# Substitutions in a nanobody against an archaeal CARDB domain-containing protein

The target is a CARDB domain-containing protein from Archaea, possibly a single domain of it. The binder is a 114-residue nanobody.

Target sequence: MHTAYQGGISIASQELSTELIHINAQLTHVRGRIRLDGQIYNNGKHPIEKIKIAACYNRADISSIGPSGDTLHYLLPGQTYEVSIWLEPRASAENIIIGLKVRAKSNGDSIRNTVYLEPFDLKIKGRPYQNDRRYLGL

Starting nanobody: DVQLQESGGGLVQAGGSLRLSCAASGSLLDMDDVGWWRQAPGKEREFVARIDSDGETRLADSVKGRFTISIDSAENTLALQMNRLKPEDTAVYYCFAQDSQIYWGQGTQVTVSS

Predicted structure:
Amino acid sequence: MHTAYQGGISIASQELSTELIHINAQLTHVRGRIRLDGQIYNNGKHPIEKIKIAACYNRADISSIGPSGDTLHYLLPGQTYEVSIWLEPRASAENIIIGLKVRAKSNGDSIRNTVYLEPFDLKIKGRPYQNDRRYLGL
Amino acid sequence: DVQLQESGGGLVQAGGSLRLSCAASGSLLDMDDVGWWRQAPGKEREFVARIDSDGETRLADSVKGRFTISIDSAENTLALQMNRLKPEDTAVYYCFAQDSQIYWGQGTQVTVSS
């Protein structure tokens, strides 16, 4: 996934892995807006179905969200599903925490996970990760 | 909107214990996640612990084995039991809950003296 390359500055990233699903999430700052990118990998042995993905945030930090990407009916083992959600931040917000919420089913088991990205400030404290330890995982 | 209110913070000696509570205006069992973050002076807010809707808990590595998170469904309160406290645990502790939104409490101060 190369979302940080497309004209934006990487702010935060996080991942979460279970026996059924692996989730990567990245935040990119693009000219005053924030893009939340998610990649969902089927880590299990059965299809993942009924996939619902949403951004979670405090309304004091984010004024609105844009539409999510395409809908995929199911995700076979070893496949990746990708989504992007635009977020409209409020000015001067600090200690912003964004979550990527994933709900789905696999072989009768419920998948209910939220990945919380690293806290950030909109006073441009994010940088592309190259040789800096500022992007720490949860 | 769900309103959260923490209590139970205070001053404690290193090695001691504290129990934080968080009362909620809405059902905690209806949330996707409930939990605790903390913020020490001059540092970014840091994840501490959470419980998801399946009752599964996650704790930060720095508190595993020392902190326990639980929900009292009858009282609709979230608790954080903190044992073997260290000066490094000194922070404002924030209760959080998450559905389509993230809700924060106002925070409660925990100070661990050496």

Numbering is sequential along each chain, with no antibody scheme. All structures and effects described here are predictions, and none rests on measured binding.

The site spans strands and neighbouring loops of the target. It combines nonpolar and aromatic residues (C56, Y57, I97, Y116, P119) with basic ones (R59, K101, R103, R112). The starting nanobody meets it through all three complementarity-determining regions (CDRs) and part of the framework. Below, residues belong to the binder unless labelled as the target's.

## Candidate 1: D30S, D33N, Q101E

In CDR1, D30 has no stable contact, while D33 hydrogen-bonds to and rests against target Y116. Q101 in CDR3 does the same with target R59. The substituted complex is likely far looser than the starting one, which remains the working design. No reliable binding geometry emerges, so contacts cannot explain the loss.

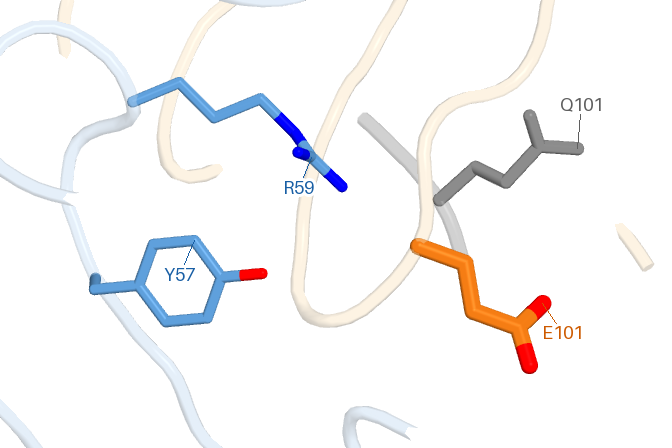
Q101E is shown with target Y57 and R59, with the old side chain gray, the new one orange and target residues blue. Throughout, dashed lines are the polar contacts of just the one model drawn; the text goes by what most predictions agree on, which may be fewer bonds.

## Candidate 2: D52N, S100D

D52 in CDR2 makes no lasting contact, and S100 in CDR3 only grazes target A55, C56 and Y57. Prediction places the pair above the working design, and both substitutions are kept. N52 now brushes target R112, and D100 edges toward target K101. Framework W37 gains packing against target Y116, while R50 loses its contacts with target T114 and Y116. An acid near the lysine may help, although neither substitution is tested alone.

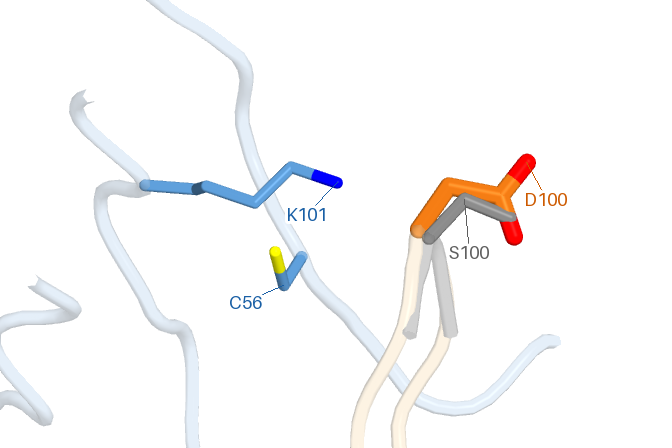
S100D is shown with target C56 and K101.

## Candidate 3: D32E, S53L, D54M

D32 in CDR1 forms salt bridges with target K101 and R103, while S53 and D54 in CDR2 lightly touch target R112. Carrying these substitutions, the modelled complex appears less stable, and they are dropped. E32 bridges target R103 and R112 but no longer target K101. L53 stays peripheral, and M54 loses contact. The longer acid may fit less well, and nonpolar side chains may be poor neighbours for this basic patch.

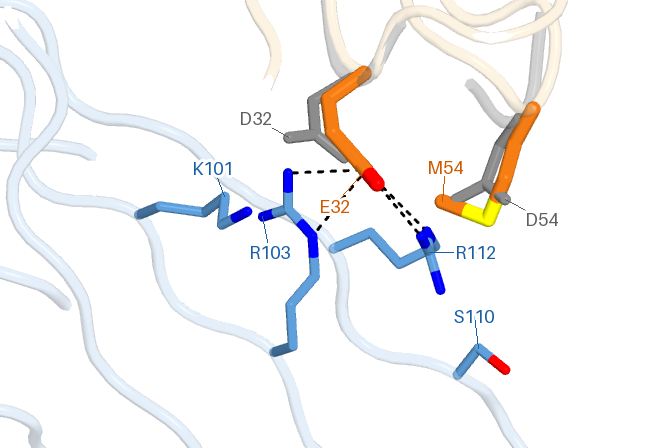
D32E and D54M are shown with target K101, R103, S110 and R112.

## Candidate 4: D33N, R58E, Q101E

D33 and Q101 pack against and hydrogen-bond to target Y116 and R59, respectively, and R58 in CDR2 skims target L16. With these substitutions, predicted binding is enhanced, and the candidate becomes the working design. N33 keeps the hydrogen bond without the packing, E101 forms a salt bridge with target R59, and R50 recovers its contacts. E58 has no stable partner, but added negative charge plausibly suits the basic site. D33N and Q101E also occur in candidate 1, so that loss may reflect D30S or the different background.

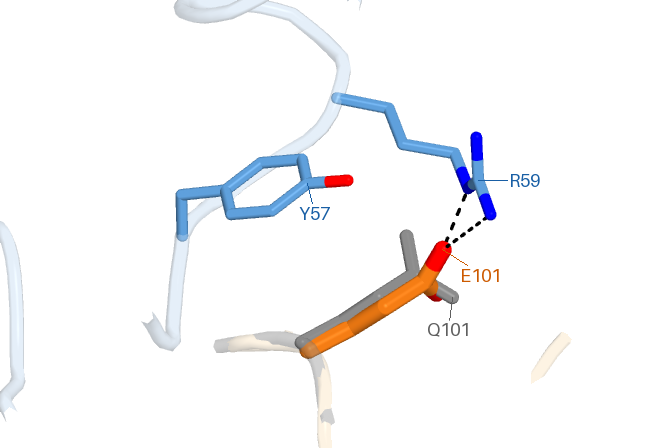
Q101E is shown with target Y57 and R59.

## Candidate 5: D32T, I102V

D32 pairs with target K101 and R103. I102 in CDR3 packs against target C56, Y57, I97 and Y116, and its backbone hydrogen-bonds to target Y57 and N58. The computed effect on binding is strongly unfavorable, and the working design stands. The variant cannot be placed confidently; lost charge and reduced nonpolar bulk are both plausible causes.

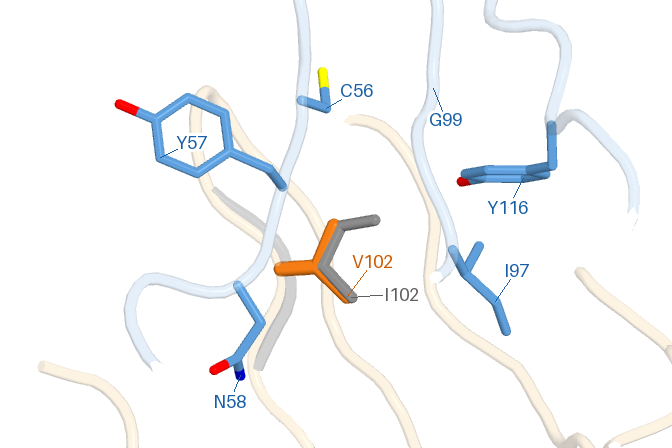
I102V, overlaid on the earlier design's pose, is shown with target C56, Y57, N58, I97, G99 and Y116.

## Candidate 6: D32Y, S53T, D99W

D32 bridges target K101 and R103, S53 brushes target R112, and D99 in CDR3 grazes target C56 and K101. The resulting complex is predicted to be far looser, so the candidate is discarded. Its geometry is uncertain, but exchanging acids for bulky aromatics probably weakens attraction to the basic patch.

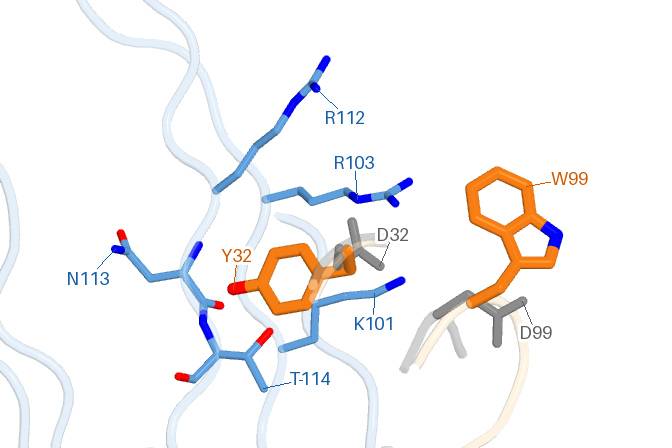
D99W and D32Y, overlaid on the earlier design's pose, are shown with target K101, R103, R112, N113 and T114.

## Candidate 7: Q98F, I102V

Q98 in CDR3 lies against target C56, T114 and Y116, hydrogen-bonding to the threonine and tyrosine. I102 occupies the adjacent nonpolar patch. Prediction puts this pair far below the working design, which is retained. No dependable pose results. Phenylalanine cannot reproduce glutamine's hydrogen bonds, although I102V, shared with candidate 5, could also be responsible.

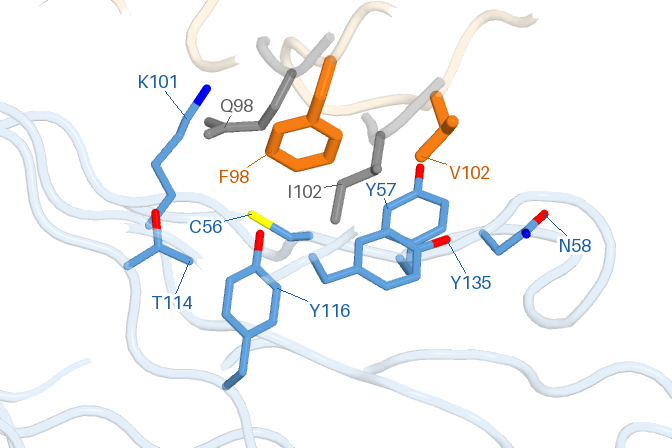
I102V and Q98F are shown with target C56, Y57, N58, K101, T114 and Y116.

## Candidate 8: N33V, R50A, I102H

N33 hydrogen-bonds to target Y116, which R50 in CDR2 and I102 both lean against. R50 also bonds to the backbone of target T114. The modelled complex appears much less stable, and the set is rejected. Its arrangement is unresolved, but the substitutions may undo polar contacts around the tyrosine while putting a polar ring on nonpolar surface.

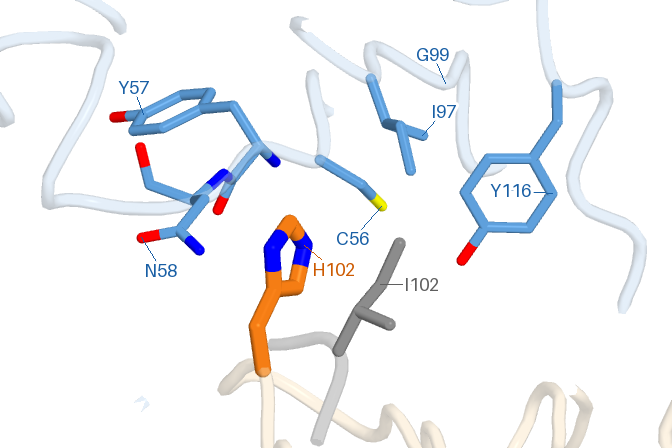
I102H is shown with target C56, Y57, N58, I97, G99 and Y116.

## Candidate 9: D32E, F96W, I102M

D32 pairs with target K101 and R103, while F96 in CDR3 and I102 both pack against target Y116. With these substitutions, binding is expected to fall sharply, and none is kept. No convincing pose is found. Each substitution preserves chemical class, which suggests that size and shape matter at one or more of these positions.

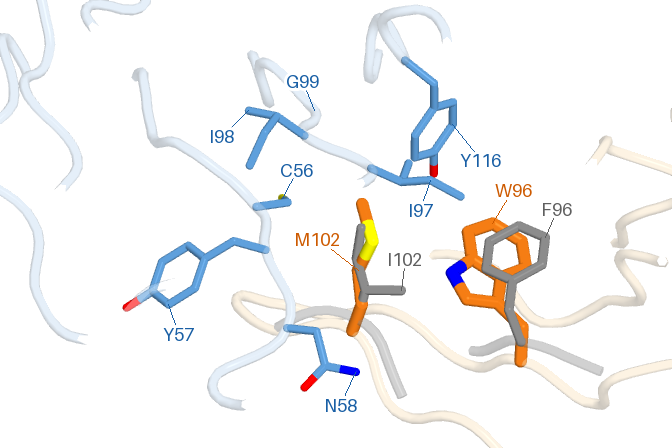
I102M and F96W are shown with target C56, Y57, N58, I97, I98, G99 and Y116.

## Candidate 10: N33D, T57I, E58Q

N33 hydrogen-bonds to target Y116, whereas T57 and E58 in CDR2 lack stable contacts. The predicted effect is unfavorable, leaving the working design unchanged. D33 keeps the bond and regains packing, while I57 and Q58 remain unengaged. Contacts therefore do not explain the decline.

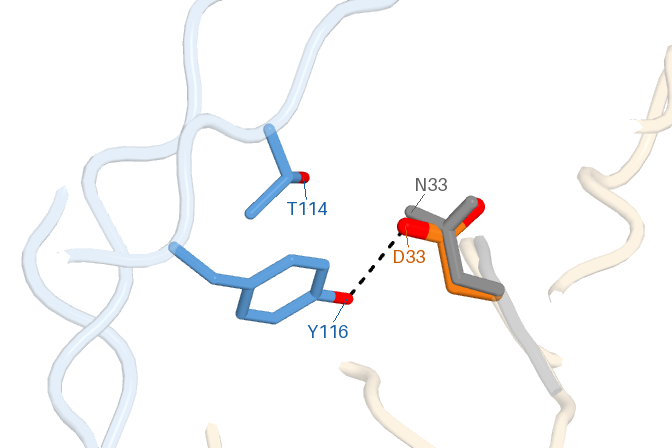
N33D is shown with target T114 and Y116.

## Candidate 11: D32P, F96E, Y103S

D32 bridges target K101 and R103, F96 rests on target Y116, and Y103 in CDR3 skims target N58. The complex is predicted to be far looser, and the candidate is set aside. Without a trustworthy pose, the cause is uncertain. Proline removes a charge and may distort CDR1, while glutamate is a poor replacement for an aromatic packing surface.

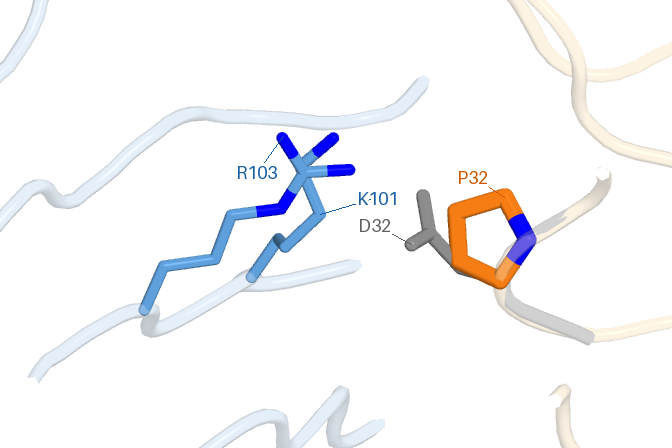
D32P, overlaid on the earlier design's pose, is shown with target K101 and R103.

## Candidate 12: S53Q, D99T, E101H

S53 brushes target R112, D99 grazes target C56 and K101, and E101 packs and forms a salt bridge with target R59. Prediction ranks this candidate above the working design, which it replaces. H101 hydrogen-bonds to target R59 and packs against both it and target Y57. Q53 and T99 make only marginal contacts. Elsewhere, D100 gains a backbone-to-backbone hydrogen bond with target Y57, and D32 gains packing against target K101. The histidine ring may seat CDR3 well enough to offset the lost salt bridge, though its contribution is not isolated.

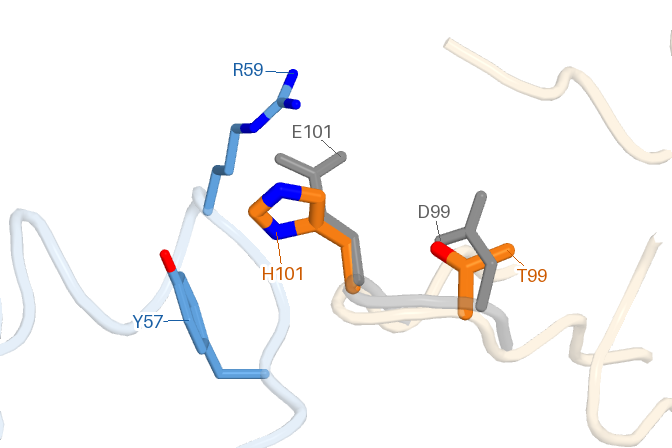
E101H and D99T are shown with target Y57 and R59.

## Candidate 13: Q53S, T99D, H101Q

Q53 lightly touches target R103 and R112, T99 grazes target C56 and K101, and H101 engages target Y57 and R59. With the starting residues restored here, the modelled complex appears less stable, and the working design stays. Q101 only packs against target R59, and the new contacts of D32 and D100 disappear. This is consistent with histidine helping to position CDR3.

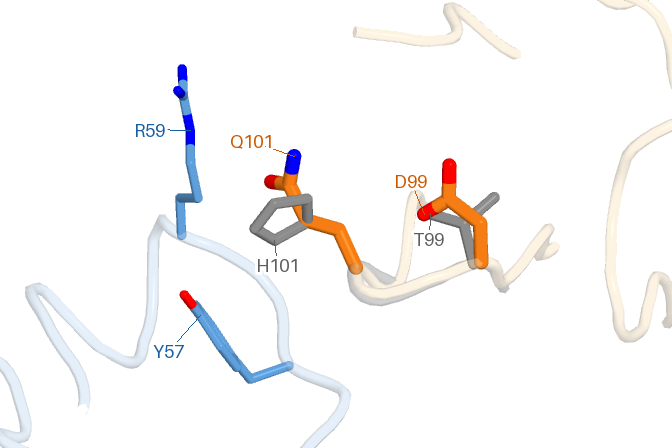
H101Q and T99D are shown with target Y57 and R59.

## Candidate 14: D54T, D100L

In the working design, D54 forms a salt bridge with target R112 and D100 with target K101, alongside its backbone bond to target Y57. With both replaced, predicted binding is greatly reduced, and the pair is dropped. L100 preserves the backbone bond, but the salt bridges vanish, as does the hydrogen bond from H101 to target R59. Lost charge pairing is the likely cause.

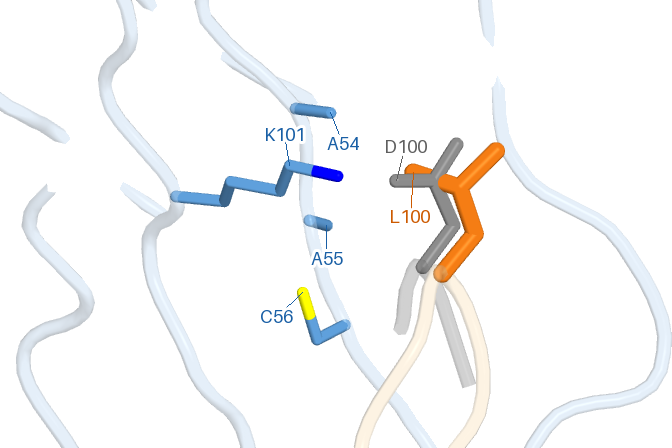
D100L is shown with target A54, A55, C56 and K101.

## Candidate 15: R50K, F96S, T99N

R50 bonds to the backbone of target T114 and, like F96, lies against target Y116. T99 is peripheral. The computed effect is strongly unfavorable, so nothing carries forward. No pose is well defined, but losing the flat guanidinium and phenyl groups may leave the tyrosine poorly covered.

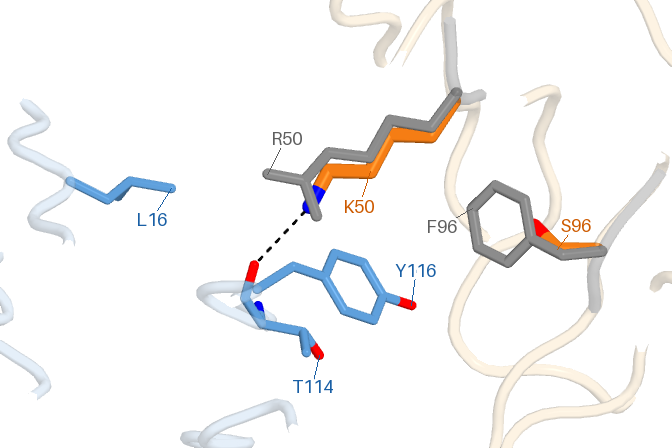
R50K and F96S are shown with target L16, T114 and Y116.

## Candidate 16: D54Y, Q98I, H101Y

D54 pairs with target R112, Q98 hydrogen-bonds to target T114 and Y116, and H101 contacts target Y57 and R59. The substituted complex is expected to be far looser, and the working design holds. The variant has no reliable placement. Removing the charge at 54 or the amide at 98 could explain this, as could a larger ring at 101.

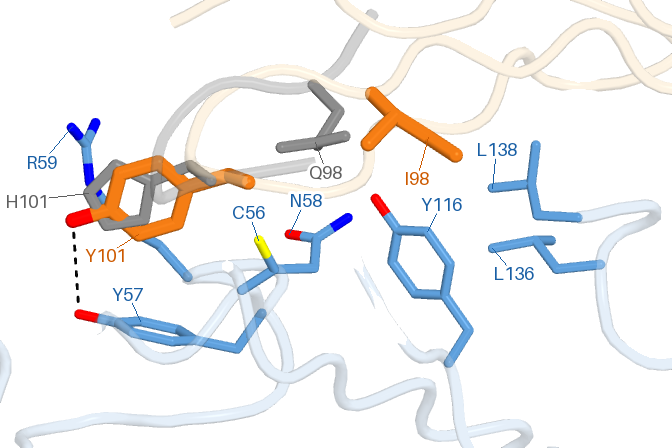
Q98I and H101Y are shown with target C56, Y57, N58, R59 and Y116.

## Candidate 17: D100N, H101Q

D100 engages target K101 and the backbone of target Y57, while H101 contacts target Y57 and R59. Prediction places the pair below the working design, and it is not adopted. N100 makes a hydrogen bond to target K101 in place of the salt bridge and loses the backbone bond. Q101 retains only packing against target R59. The amides seem to be partial replacements at best.

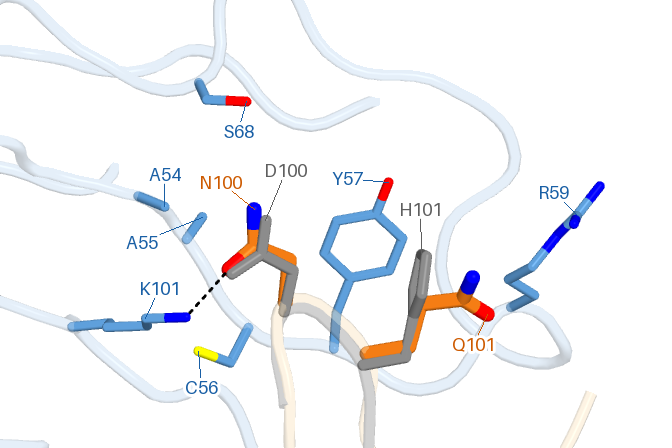
D100N and H101Q are shown with target A54, A55, C56, Y57, R59 and K101.

## Candidate 18: D32L, Q53R, T99M

D32 packs against target K101 and forms salt bridges with it and target R103. Q53 and T99 touch the same region only lightly. The modelled complex appears far less stable, and the set is discarded. The pose is uncertain, but removing an acid and adding an arginine probably works against the site's positive charge.

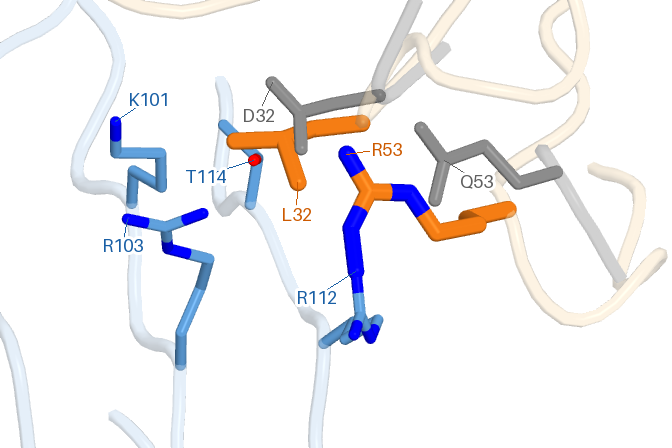
D32L and Q53R are shown with target K101, R103, R112 and T114.

## Combined substitutions: D33N, D52N, S53Q, R58E, D99T, S100D, Q101H

Candidate 12 is the best design overall and includes the changes retained from candidates 2 and 4. Its predicted binding is far better than that of the starting nanobody, and its interface is modelled with confidence.

Final nanobody: DVQLQESGGGLVQAGGSLRLSCAASGSLLDMDNVGWWRQAPGKEREFVARINQDGETELADSVKGRFTISIDSAENTLALQMNRLKPEDTAVYYCFAQTDHIYWGQGTQVTVSS

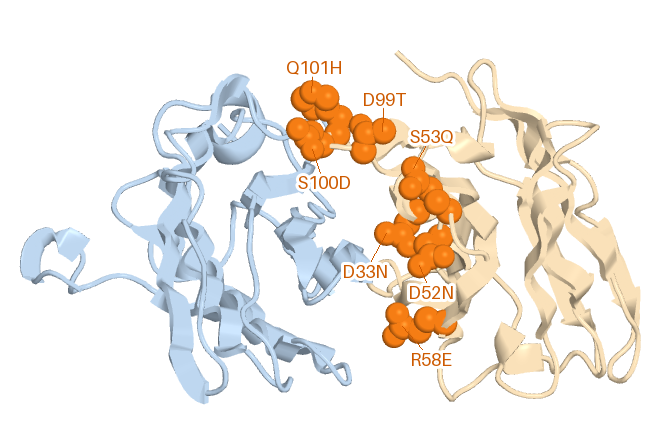
The whole final complex is shown with the target pale blue, the binder pale orange and side chains that differ from the start as orange spheres.

## What the target wants from a binder

The predictions favor a closely fitted core around target C56, Y57, I97 and Y116. It is carried by aromatic W37, F96 and W104, branched nonpolar I102, and the hydrogen-bonding side chains of Q98 and R50. The backbones of D100 and I102 bond to that of target Y57, and histidine at 101 spans target Y57 and R59.

Around this core, they favor acids placed against the target's bases: D32 with target K101 and R103, D54 with target R112, D100 with target K101, and D1 with target R59. Placement seems to matter more than total charge, since the best design gives up acids at 99 and 101.

Because substitutions come in groups, preferences at individual positions remain inferences. The predictions argue against replacing D32, even with glutamate, against removing the acids at 54 and 100, and against reshaping R50, F96, Q98 or I102.